# Refining a nanobody against a bacterial winged helix-turn-helix protein

The target is a winged helix-turn-helix domain-containing protein from bacteria, a member of a family whose fold is often used to bind DNA. The binder is a nanobody, a single antibody domain that reaches its target mainly through three loops.

Target sequence: MSIPKHDQIRVPALSLLADRGQLKLREFEQPLAKYFGLSDSEVQEEYDSGNGKIFYDRISWALSYMNMAGLLNKPKWGVYEINELGKERLKAPEVLNQFIAAQFTEQQVTWFNKPDSPVKRK

Starting nanobody sequence: QVQLVESGGGLVQAGGSLRLSCAASRRISNYIAIAWFRQAPGKEREFVAKITWNSGDTTYGDSVKGRFTISRDKGKNTVYLQMDSLKPEDTAVYYCAAILTFRDDVRPEDVNYWGQGTQVTVSS

Modelled complex:
Amino acid sequence: MSIPKHDQIRVPALSLLADRGQLKLREFEQPLAKYFGLSDSEVQEEYDSGNGKIFYDRISWALSYMNMAGLLNKPKWGVYEINELGKERLKAPEVLNQFIAAQFTEQQVTWFNKPDSPVKRK
Amino acid sequence: QVQLVESGGGLVQAGGSLRLSCAASRRISNYIAIAWFRQAPGKEREFVAKITWNSGDTTYGDSVKGRFTISRDKGKNTVYLQMDSLKPEDTAVYYCAAILTFRDDVRPEDVNYWGQGTQVTVSS
């Protein structure tokens, strides 16, 4: 079993919030690990760089993308909850990733089109 | 949205077996679980069995434990219900259901999408 990518974590993470209301980041790990059938060693696996646990980090990125796409509220630092848009988008889980990607593409277009925005070298 | 199509229903003698299938129009991996419910005449829909798609974890209703087995084939995007030692009390319309909740005590109001149902009739 491989550790899921952050875009595979989005639907189950959003569903968990809909079931339970508010959750801290660390509270996602065990329910999602069980859902994905991860072993204890997979949950504890770290990046080769030593920069933390892979699964935990990917949960954090899944939440970050959903929050930036407007699907979550953060009532306190480190605390997440699903908002009304998030509940609406969860009704069509098969296109959730497409919806999220469209929000970033629109943001990128808005960013590039701002008159005073710096253009960074690639 | 997902469409769920049940098949494999029919008439069978008590003590016999049937295998129901639930095929999905979209990848079931977009959902948390697939469940079977059943509805006998004059009764409310009753939870039968649930399988969590990714982990394969199963949950059964008390009335079917030991007799029914839920399984999945990820390659065929299909869920099965093997029904053994059938009793006349098992006579019902069986519904496949797509679930977006982690709750083990799944009720009909927790179901996101229903199939159209398939009739199972167990004669004495």

Everything below is computed, not measured: a structure prediction model supplied the poses, and its interface score, not a laboratory assay, ranked each variant.

## The site and the starting interface

Residue numbers count along each chain as shown. The target's site is formed by helix residues, chiefly Val11, Pro12, Ser15, Leu16, Asp19, Lys34, Tyr35, Leu90 and Lys91, and by a nearby loop containing Pro93 and Glu94. It is a mixed surface, greasy in the middle with charges around it.

Target Tyr35 is the hub. In the starting model, the nanobody's first loop reached it with Ile32 and with the backbone of Tyr31, and the second loop with Thr52, Asn54 and Ser55. Phe102, in the third loop, lay against target Pro12, Ser15, Leu16 and Tyr35. Around this core, binder Asn30 and Tyr31 met target Glu94, Leu100 touched Pro93, Thr101 hydrogen-bonded to Asp19, and Tyr113 hydrogen-bonded to the backbone of Lys91.

Each variant below was built on the best design so far and compared with it.

## Tyrosine 31 to lysine, with aspartate 57 to glutamate

This pair of replacements, one in the first loop and one in the second, was far inferior by the score, so the starting design was kept. Binder Tyr31 had rested on target Pro93 and hydrogen-bonded to Glu94, while its backbone bonded to Tyr35. Asp57 had made only slight contact with target Lys34. With both changed, the model no longer placed the nanobody dependably. Lysine's charge could in principle suit Glu94, but it has no aromatic ring to lay on Pro93, which may be part of the cost. The two replacements cannot be separated.

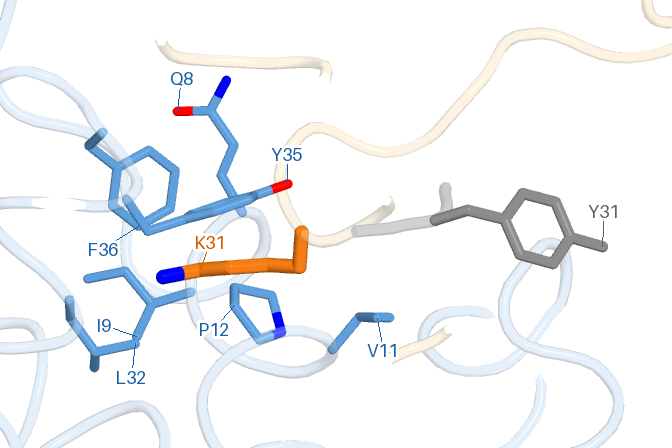
Tyrosine 31 to lysine, with the old side chain in gray, the new one in orange and target residues, including Pro12 and Tyr35, in blue; the variant is laid onto the earlier design's pose. These views use one predicted model apiece and draw its polar contacts as dashes; the description keeps to bonds found in a majority of the models.

## Leucine 100 to phenylalanine

By the score, this single replacement in the third loop was far inferior, and the starting design stayed in place. Leu100 had touched target Pro93 through its side chain and hydrogen-bonded to Ser15 through its backbone. No trustworthy pose emerged with phenylalanine. Both side chains are greasy, so loss of hydrophobic character is an unlikely cause; the larger ring may simply have been too big for the space.

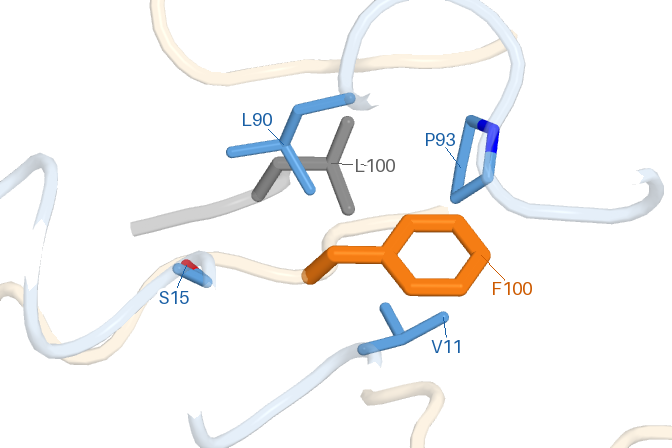
Leucine 100 to phenylalanine, near target Val11, Ser15, Leu90 and Pro93.

## Serine 29 to phenylalanine, with threonine 101 to asparagine

Together these replacements proved far inferior by the score and were not carried forward. Binder Ser29, in the first loop, had only grazed target Tyr35, whereas Thr101, in the third, had hydrogen-bonded to Asp19. The variant had no reliable predicted placement. Asparagine can also hydrogen-bond, so polarity alone does not account for the result, and the bulky phenylalanine may have contributed. The contacts do not show which replacement mattered.

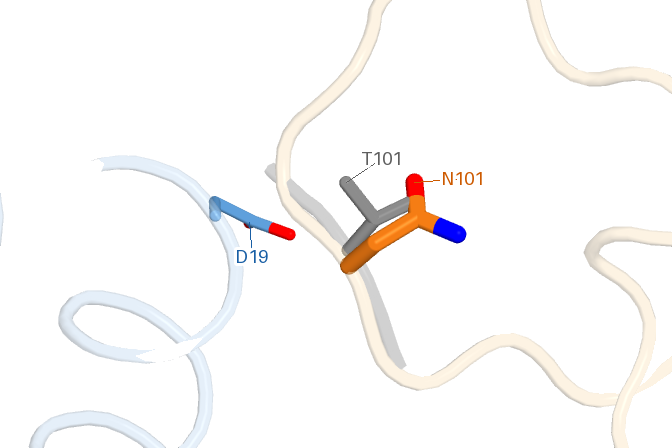
Threonine 101 to asparagine, beside target Asp19.

## Tyrosine 113 to arginine

This replacement, near the end of the third loop, was superior by the score and became the best design so far. The gain is not obvious from position 113 itself: tyrosine's hydrogen bond to the backbone of target Lys91 disappeared, and arginine made only light contact there. Elsewhere, binder Arg103 now formed a salt bridge with target Asp19. That new pairing of opposite charges may have helped, though the contacts do not reveal how a change at 113 brought it about.

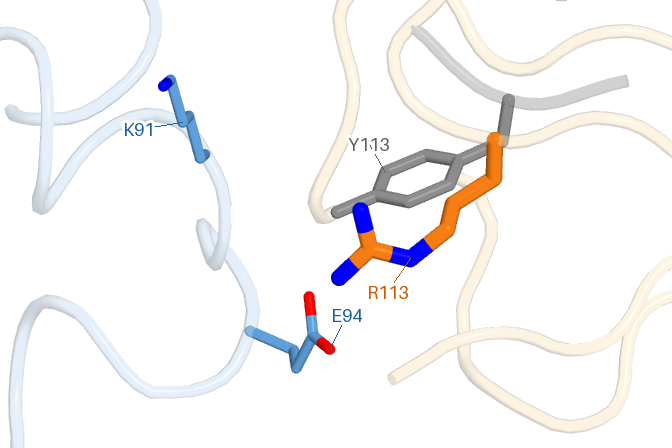
Tyrosine 113 to arginine, near target Lys91 and Glu94.

## Leucine 100 to tryptophan

Tryptophan at 100 was far inferior by the score, leaving the arginine 113 design as the one to beat. In that design, binder Leu100 lay against target Leu90 and Pro93, with its backbone still bonded to Ser15. The variant gave no pose that could be relied on. As with phenylalanine here, a large aromatic side chain may have asked for more room than the site offers.

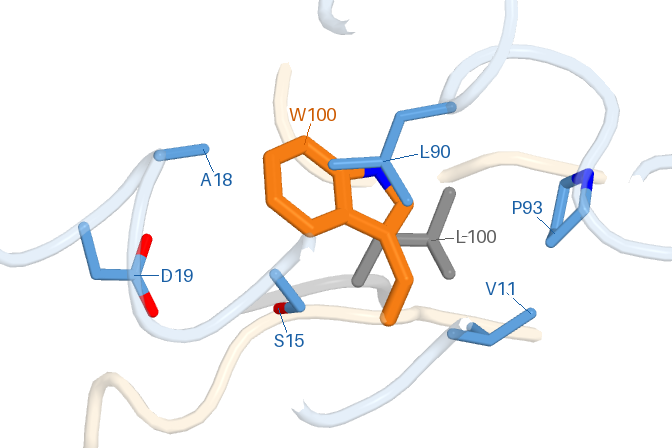
Leucine 100 to tryptophan, near target Ser15, Asp19, Leu90 and Pro93.

## Asparagine 30 to glutamate, with asparagine 54 to aspartate

Far inferior by the score, this double variant was set aside. Binder position 30, in the first loop, still sat against target Glu94 after the change, but now with a negative charge facing another. In the second loop, Asn54 had hydrogen-bonded to target Tyr35; Asp54 lost that bond, though it still touched Tyr35 and also reached Phe36. Repulsion between the two glutamates is a plausible contributor, but the replacements were not tested apart.

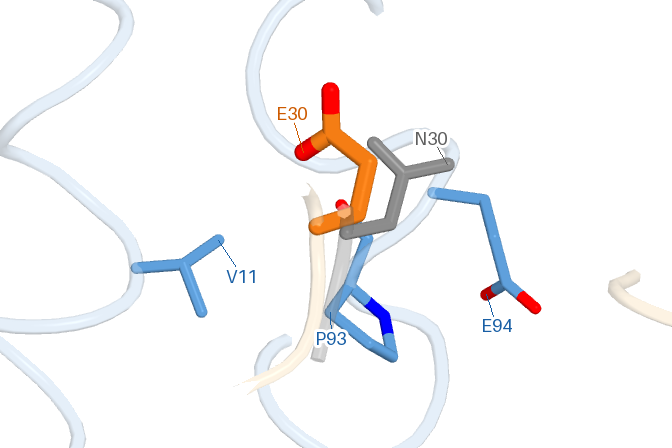
Asparagine 30 to glutamate, near target Val11, Pro93 and Glu94.

## Isoleucine 34 to methionine, with asparagine 54 to glycine

The score put this pair as inferior, and the best design so far did not change. Ile34 had no lasting contact with the target, nor did Met34. At position 54, glycine lost asparagine's hydrogen bond to target Tyr35 and kept only a faint touch. Losing a polar side chain beside Tyr35 could explain the drop, but methionine may equally have disturbed the nanobody from within.

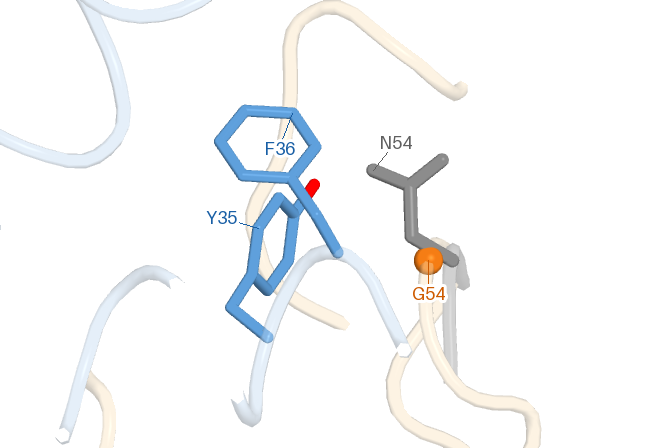
Asparagine 54 to glycine, beside target Tyr35 and Phe36.

## Leucine 100 to valine, with phenylalanine 102 to tyrosine

These two third-loop replacements were, together, superior by the score and were carried forward. Val100 kept what Leu100 had: contact with target Leu90 and Pro93, and a backbone hydrogen bond to Ser15. Tyr102 kept its predecessor's contacts with target Pro12, Ser15, Leu16 and Tyr35, and its backbone bond to Asp19, while its side chain added a hydrogen bond to the backbone of Pro12. Binder Asn112 also gained a hydrogen bond to the backbone of Leu90, and Arg113 a salt bridge with Glu94; a backbone bond from Gln1 to Glu94 was lost. Tyrosine's extra hydroxyl probably helped by adding polarity without giving up the ring, but the pair does not divide the credit.

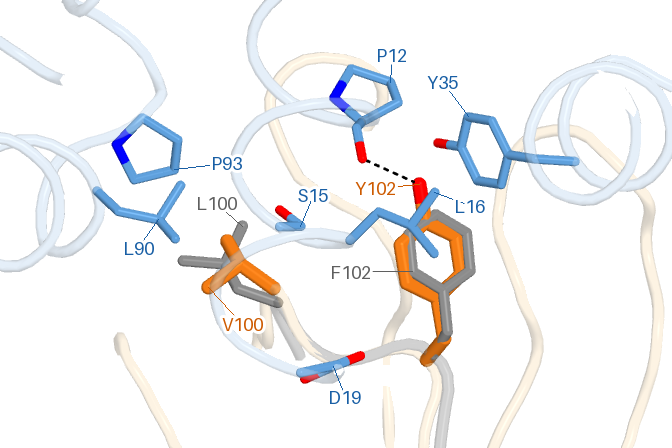
Leucine 100 to valine and phenylalanine 102 to tyrosine, among target residues including Pro12, Leu16, Tyr35 and Pro93.

## Asparagine 112 to tyrosine

By the score this variant was far inferior, so Asn112 remained. In the best design so far, its side chain hydrogen-bonded to the backbone of target Leu90 and Lys91. With tyrosine, the predicted placement became unreliable. Tyrosine can hydrogen-bond too, but it is much larger, and its size may not have been tolerated at this spot.

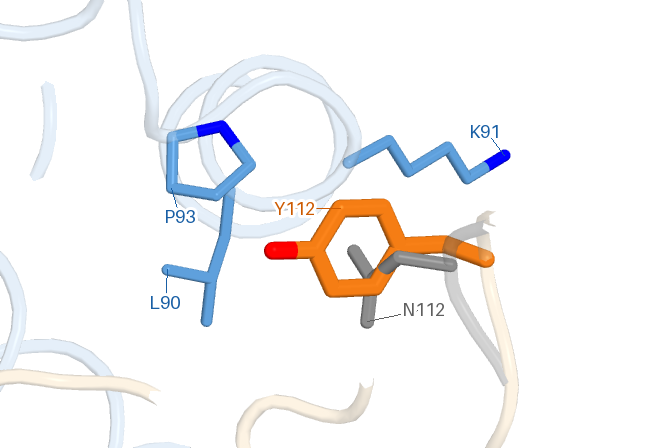
Asparagine 112 to tyrosine, near target Leu90, Lys91 and Pro93, with the variant laid onto the earlier design's pose.

## Asparagine 54 to glycine

Glycine at 54, now without any change at 34 and in the newer background, was superior by the score and set the new best design so far. The side-chain bond from Asn54 to target Tyr35 was replaced by one from the glycine's backbone. Binder Ile32 also reached target Val11, and Asp57 formed a salt bridge with Lys34. One inference is that a small residue here let the backbone serve Tyr35 directly. Because both the partner replacement and the background differed from the earlier glycine variant, the reason for the contrast stays open.

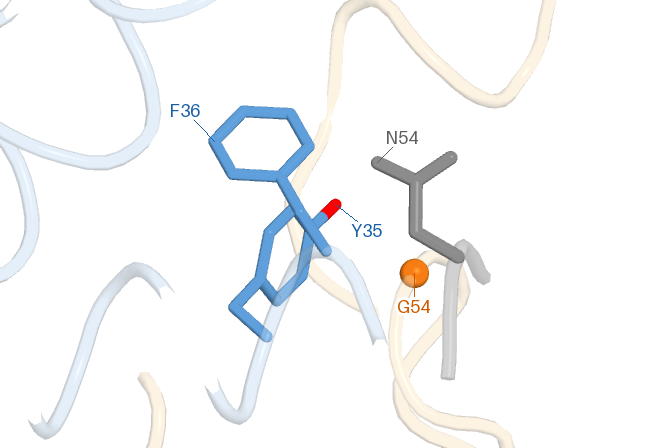
Asparagine 54 to glycine in the newer background, beside target Tyr35 and Phe36.

## Asparagine 30 to serine, with arginine 103 to lysine

This combination was far inferior by the score and was not kept. Asn30 had rested on target Glu94, and Arg103 had held its salt bridge with Asp19. The variant lost any dependable pose. Lysine retains the positive charge, so a simple loss of charge cannot be the explanation, and the pair alone does not say which replacement did the harm.

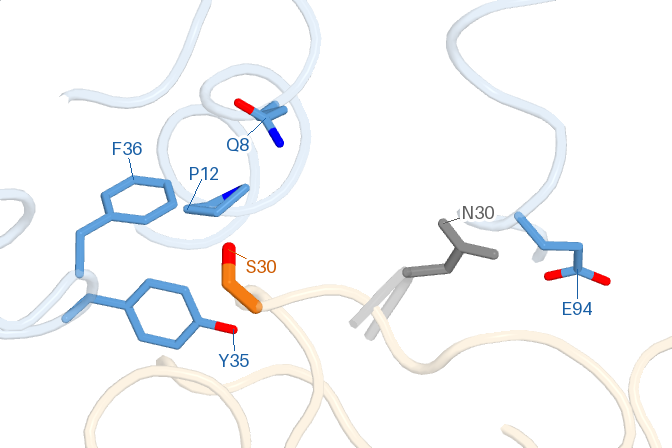
Asparagine 30 to serine, from the double variant laid onto the earlier design's pose, near target Pro12, Tyr35 and Glu94.

## Asparagine 30 to serine

On its own, serine at 30 was also far inferior by the score, and Asn30 was retained. Again the model found no firm placement. This shows that the serine is enough to cause a large predicted loss, though lysine 103 is not thereby cleared. Serine is polar but shorter than asparagine, so it may have covered target Glu94 less well.

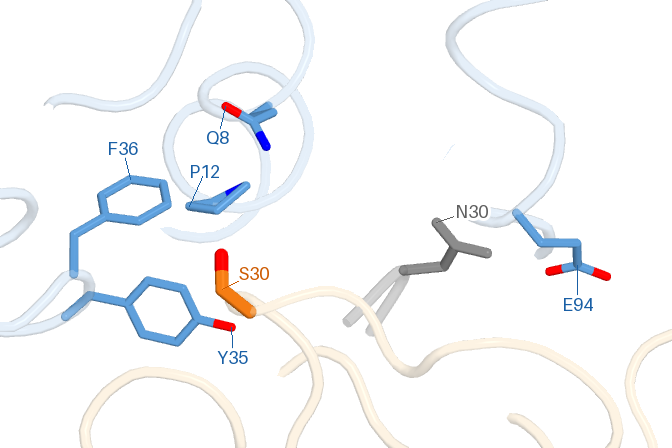
Asparagine 30 to serine alone, laid onto the earlier design's pose, near target Pro12, Tyr35 and Glu94.

## Aspartate 104 to serine

The score barely separated this variant from its parent; the two were about equal, and the parent was kept. Neither Asp104 nor Ser104, in the third loop, had a lasting contact with the target, which fits the small effect. The backbone bond from binder Gly54 to target Tyr35 did vanish, without a clear penalty.

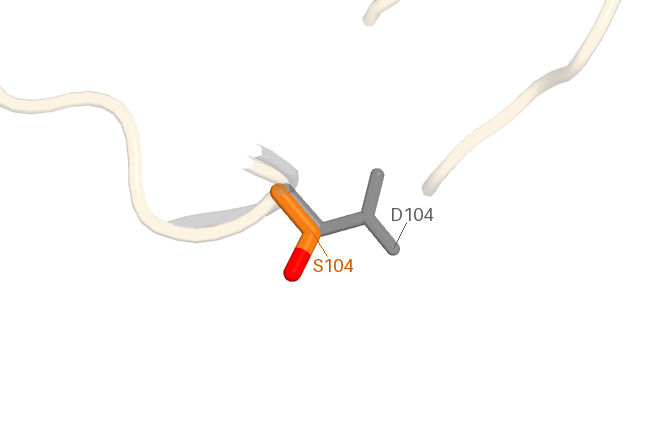
Aspartate 104 to serine, with no target residue close enough to be drawn.

## Arginine 103 to leucine

Leucine at 103 was far inferior by the score, and arginine stayed. The salt bridge to target Asp19 was gone, the nanobody's pose shifted, and Leu103 settled against target Asn97 instead. Gly54's backbone bond to Tyr35 was lost as well. A greasy side chain cannot pair with an acid, which probably accounts for at least part of the fall.

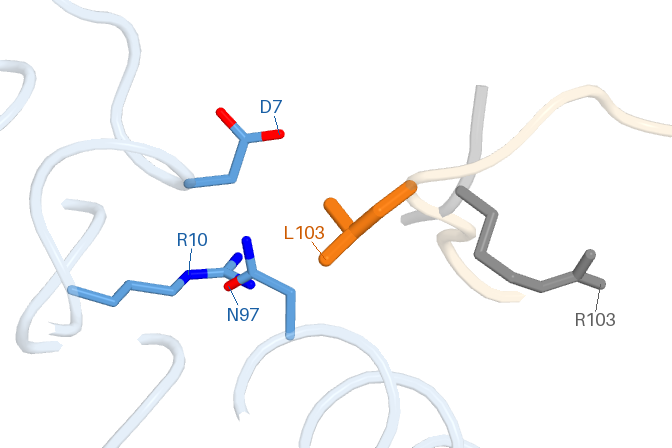
Arginine 103 to leucine, near target Asp7, Arg10 and Asn97, with the old binder laid onto the new pose.

## Valine 100 to leucine

Returning position 100 to leucine was inferior by the score, so valine was kept. Leu100 made the same listed contacts as Val100, with target Ser15, Leu90 and Pro93. The losses lay elsewhere: Ile32's contact with Val11, Gly54's backbone bond to Tyr35, and Asn112's bond to the backbone of Leu90. The smaller valine may let the neighboring loops settle better. This variant isolates position 100, so valine's advantage in this background does not depend on crediting tyrosine 102.

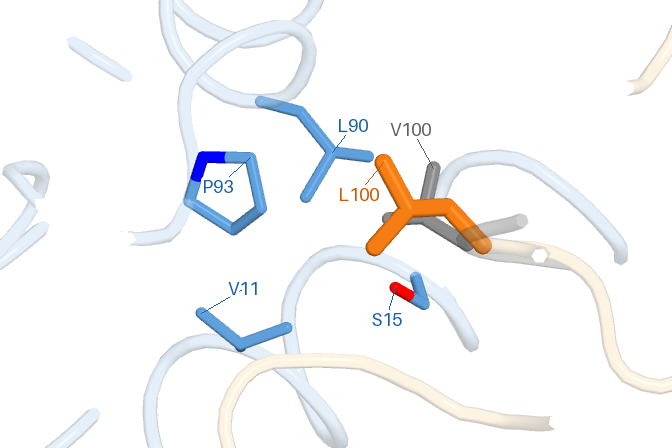
Valine 100 to leucine, near target Val11, Ser15, Leu90 and Pro93.

## Threonine 52 to leucine, with isoleucine 99 to valine

This pair was superior by the score and replaced the best design so far. Binder position 52, in the second loop, lay against target Tyr35 both before and after, but leucine offers it a larger, greasier surface, a likely benefit. Position 99, in the third loop, had no lasting target contact with either residue. Backbone hydrogen bonds appeared from Val2 to Glu94 and from Ile32 to Tyr35. Leucine 52 has the more visible role, yet valine 99 cannot be ruled out as a contributor.

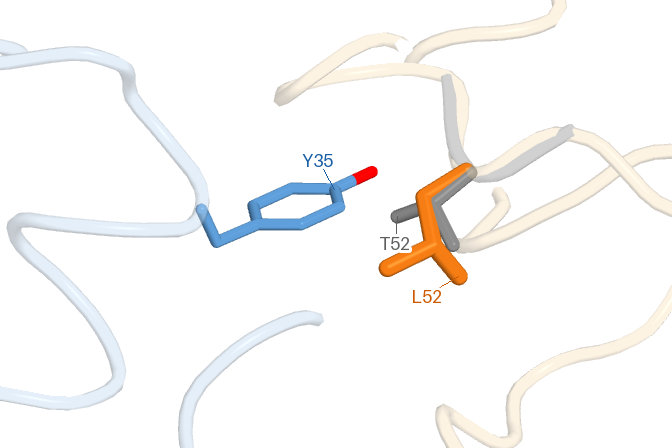
Threonine 52 to leucine, beside target Tyr35.

## The final design

The last variant is the best overall, far superior to the starting design by the score, with a confidently predicted interface. It carries leucine 52, glycine 54, valine 99, valine 100, tyrosine 102 and arginine 113. Whether it truly binds is unknown.

Final nanobody sequence: QVQLVESGGGLVQAGGSLRLSCAASRRISNYIAIAWFRQAPGKEREFVAKILWGSGDTTYGDSVKGRFTISRDKGKNTVYLQMDSLKPEDTAVYYCAAVVTYRDDVRPEDVNRWGQGTQVTVSS

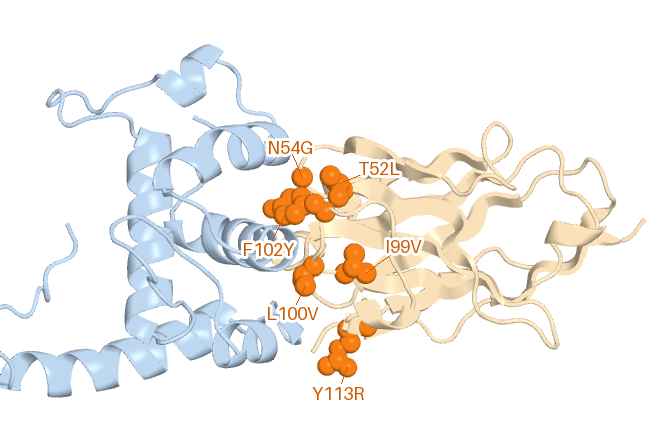
The whole final complex, with the target in pale blue, the binder in pale orange and the side chains that differ from the start as orange spheres.

## What this target wants from a binder

The predictions favor a binder that surrounds target Tyr35. Ile32 and leucine 52 supply greasy contact, while the backbones of Ile32, glycine 54 and Ser55 supply hydrogen bonds. Glycine 54 was favored alone in the later background but not beside methionine 34 in an earlier one, so its value may depend on context.

Position 102 suits an aromatic side chain over target Pro12, Leu16 and Tyr35, and tyrosine adds a polar bond, though its gain came together with valine 100. Position 100 favors a small greasy residue against target Leu90 and Pro93: valine outranked leucine, and both large aromatics fell far behind.

At the edges, the predictions favor keeping Asn30 by target Glu94, Asn112 by the backbone of Leu90 and Lys91, and Arg103 by Asp19. Serine at 30, tyrosine at 112 and leucine at 103 each did badly alone. Tyr31 and Thr101 also look worth keeping, but were changed only in company. Arginine 113 was favored for reasons the contacts leave unclear.

What to avoid, then, is bulk at 100 and 112, a greasy residue facing Asp19 from 103, and, more tentatively, negative charge near Glu94. Position 104, away from the target, appears free to vary between aspartate and serine.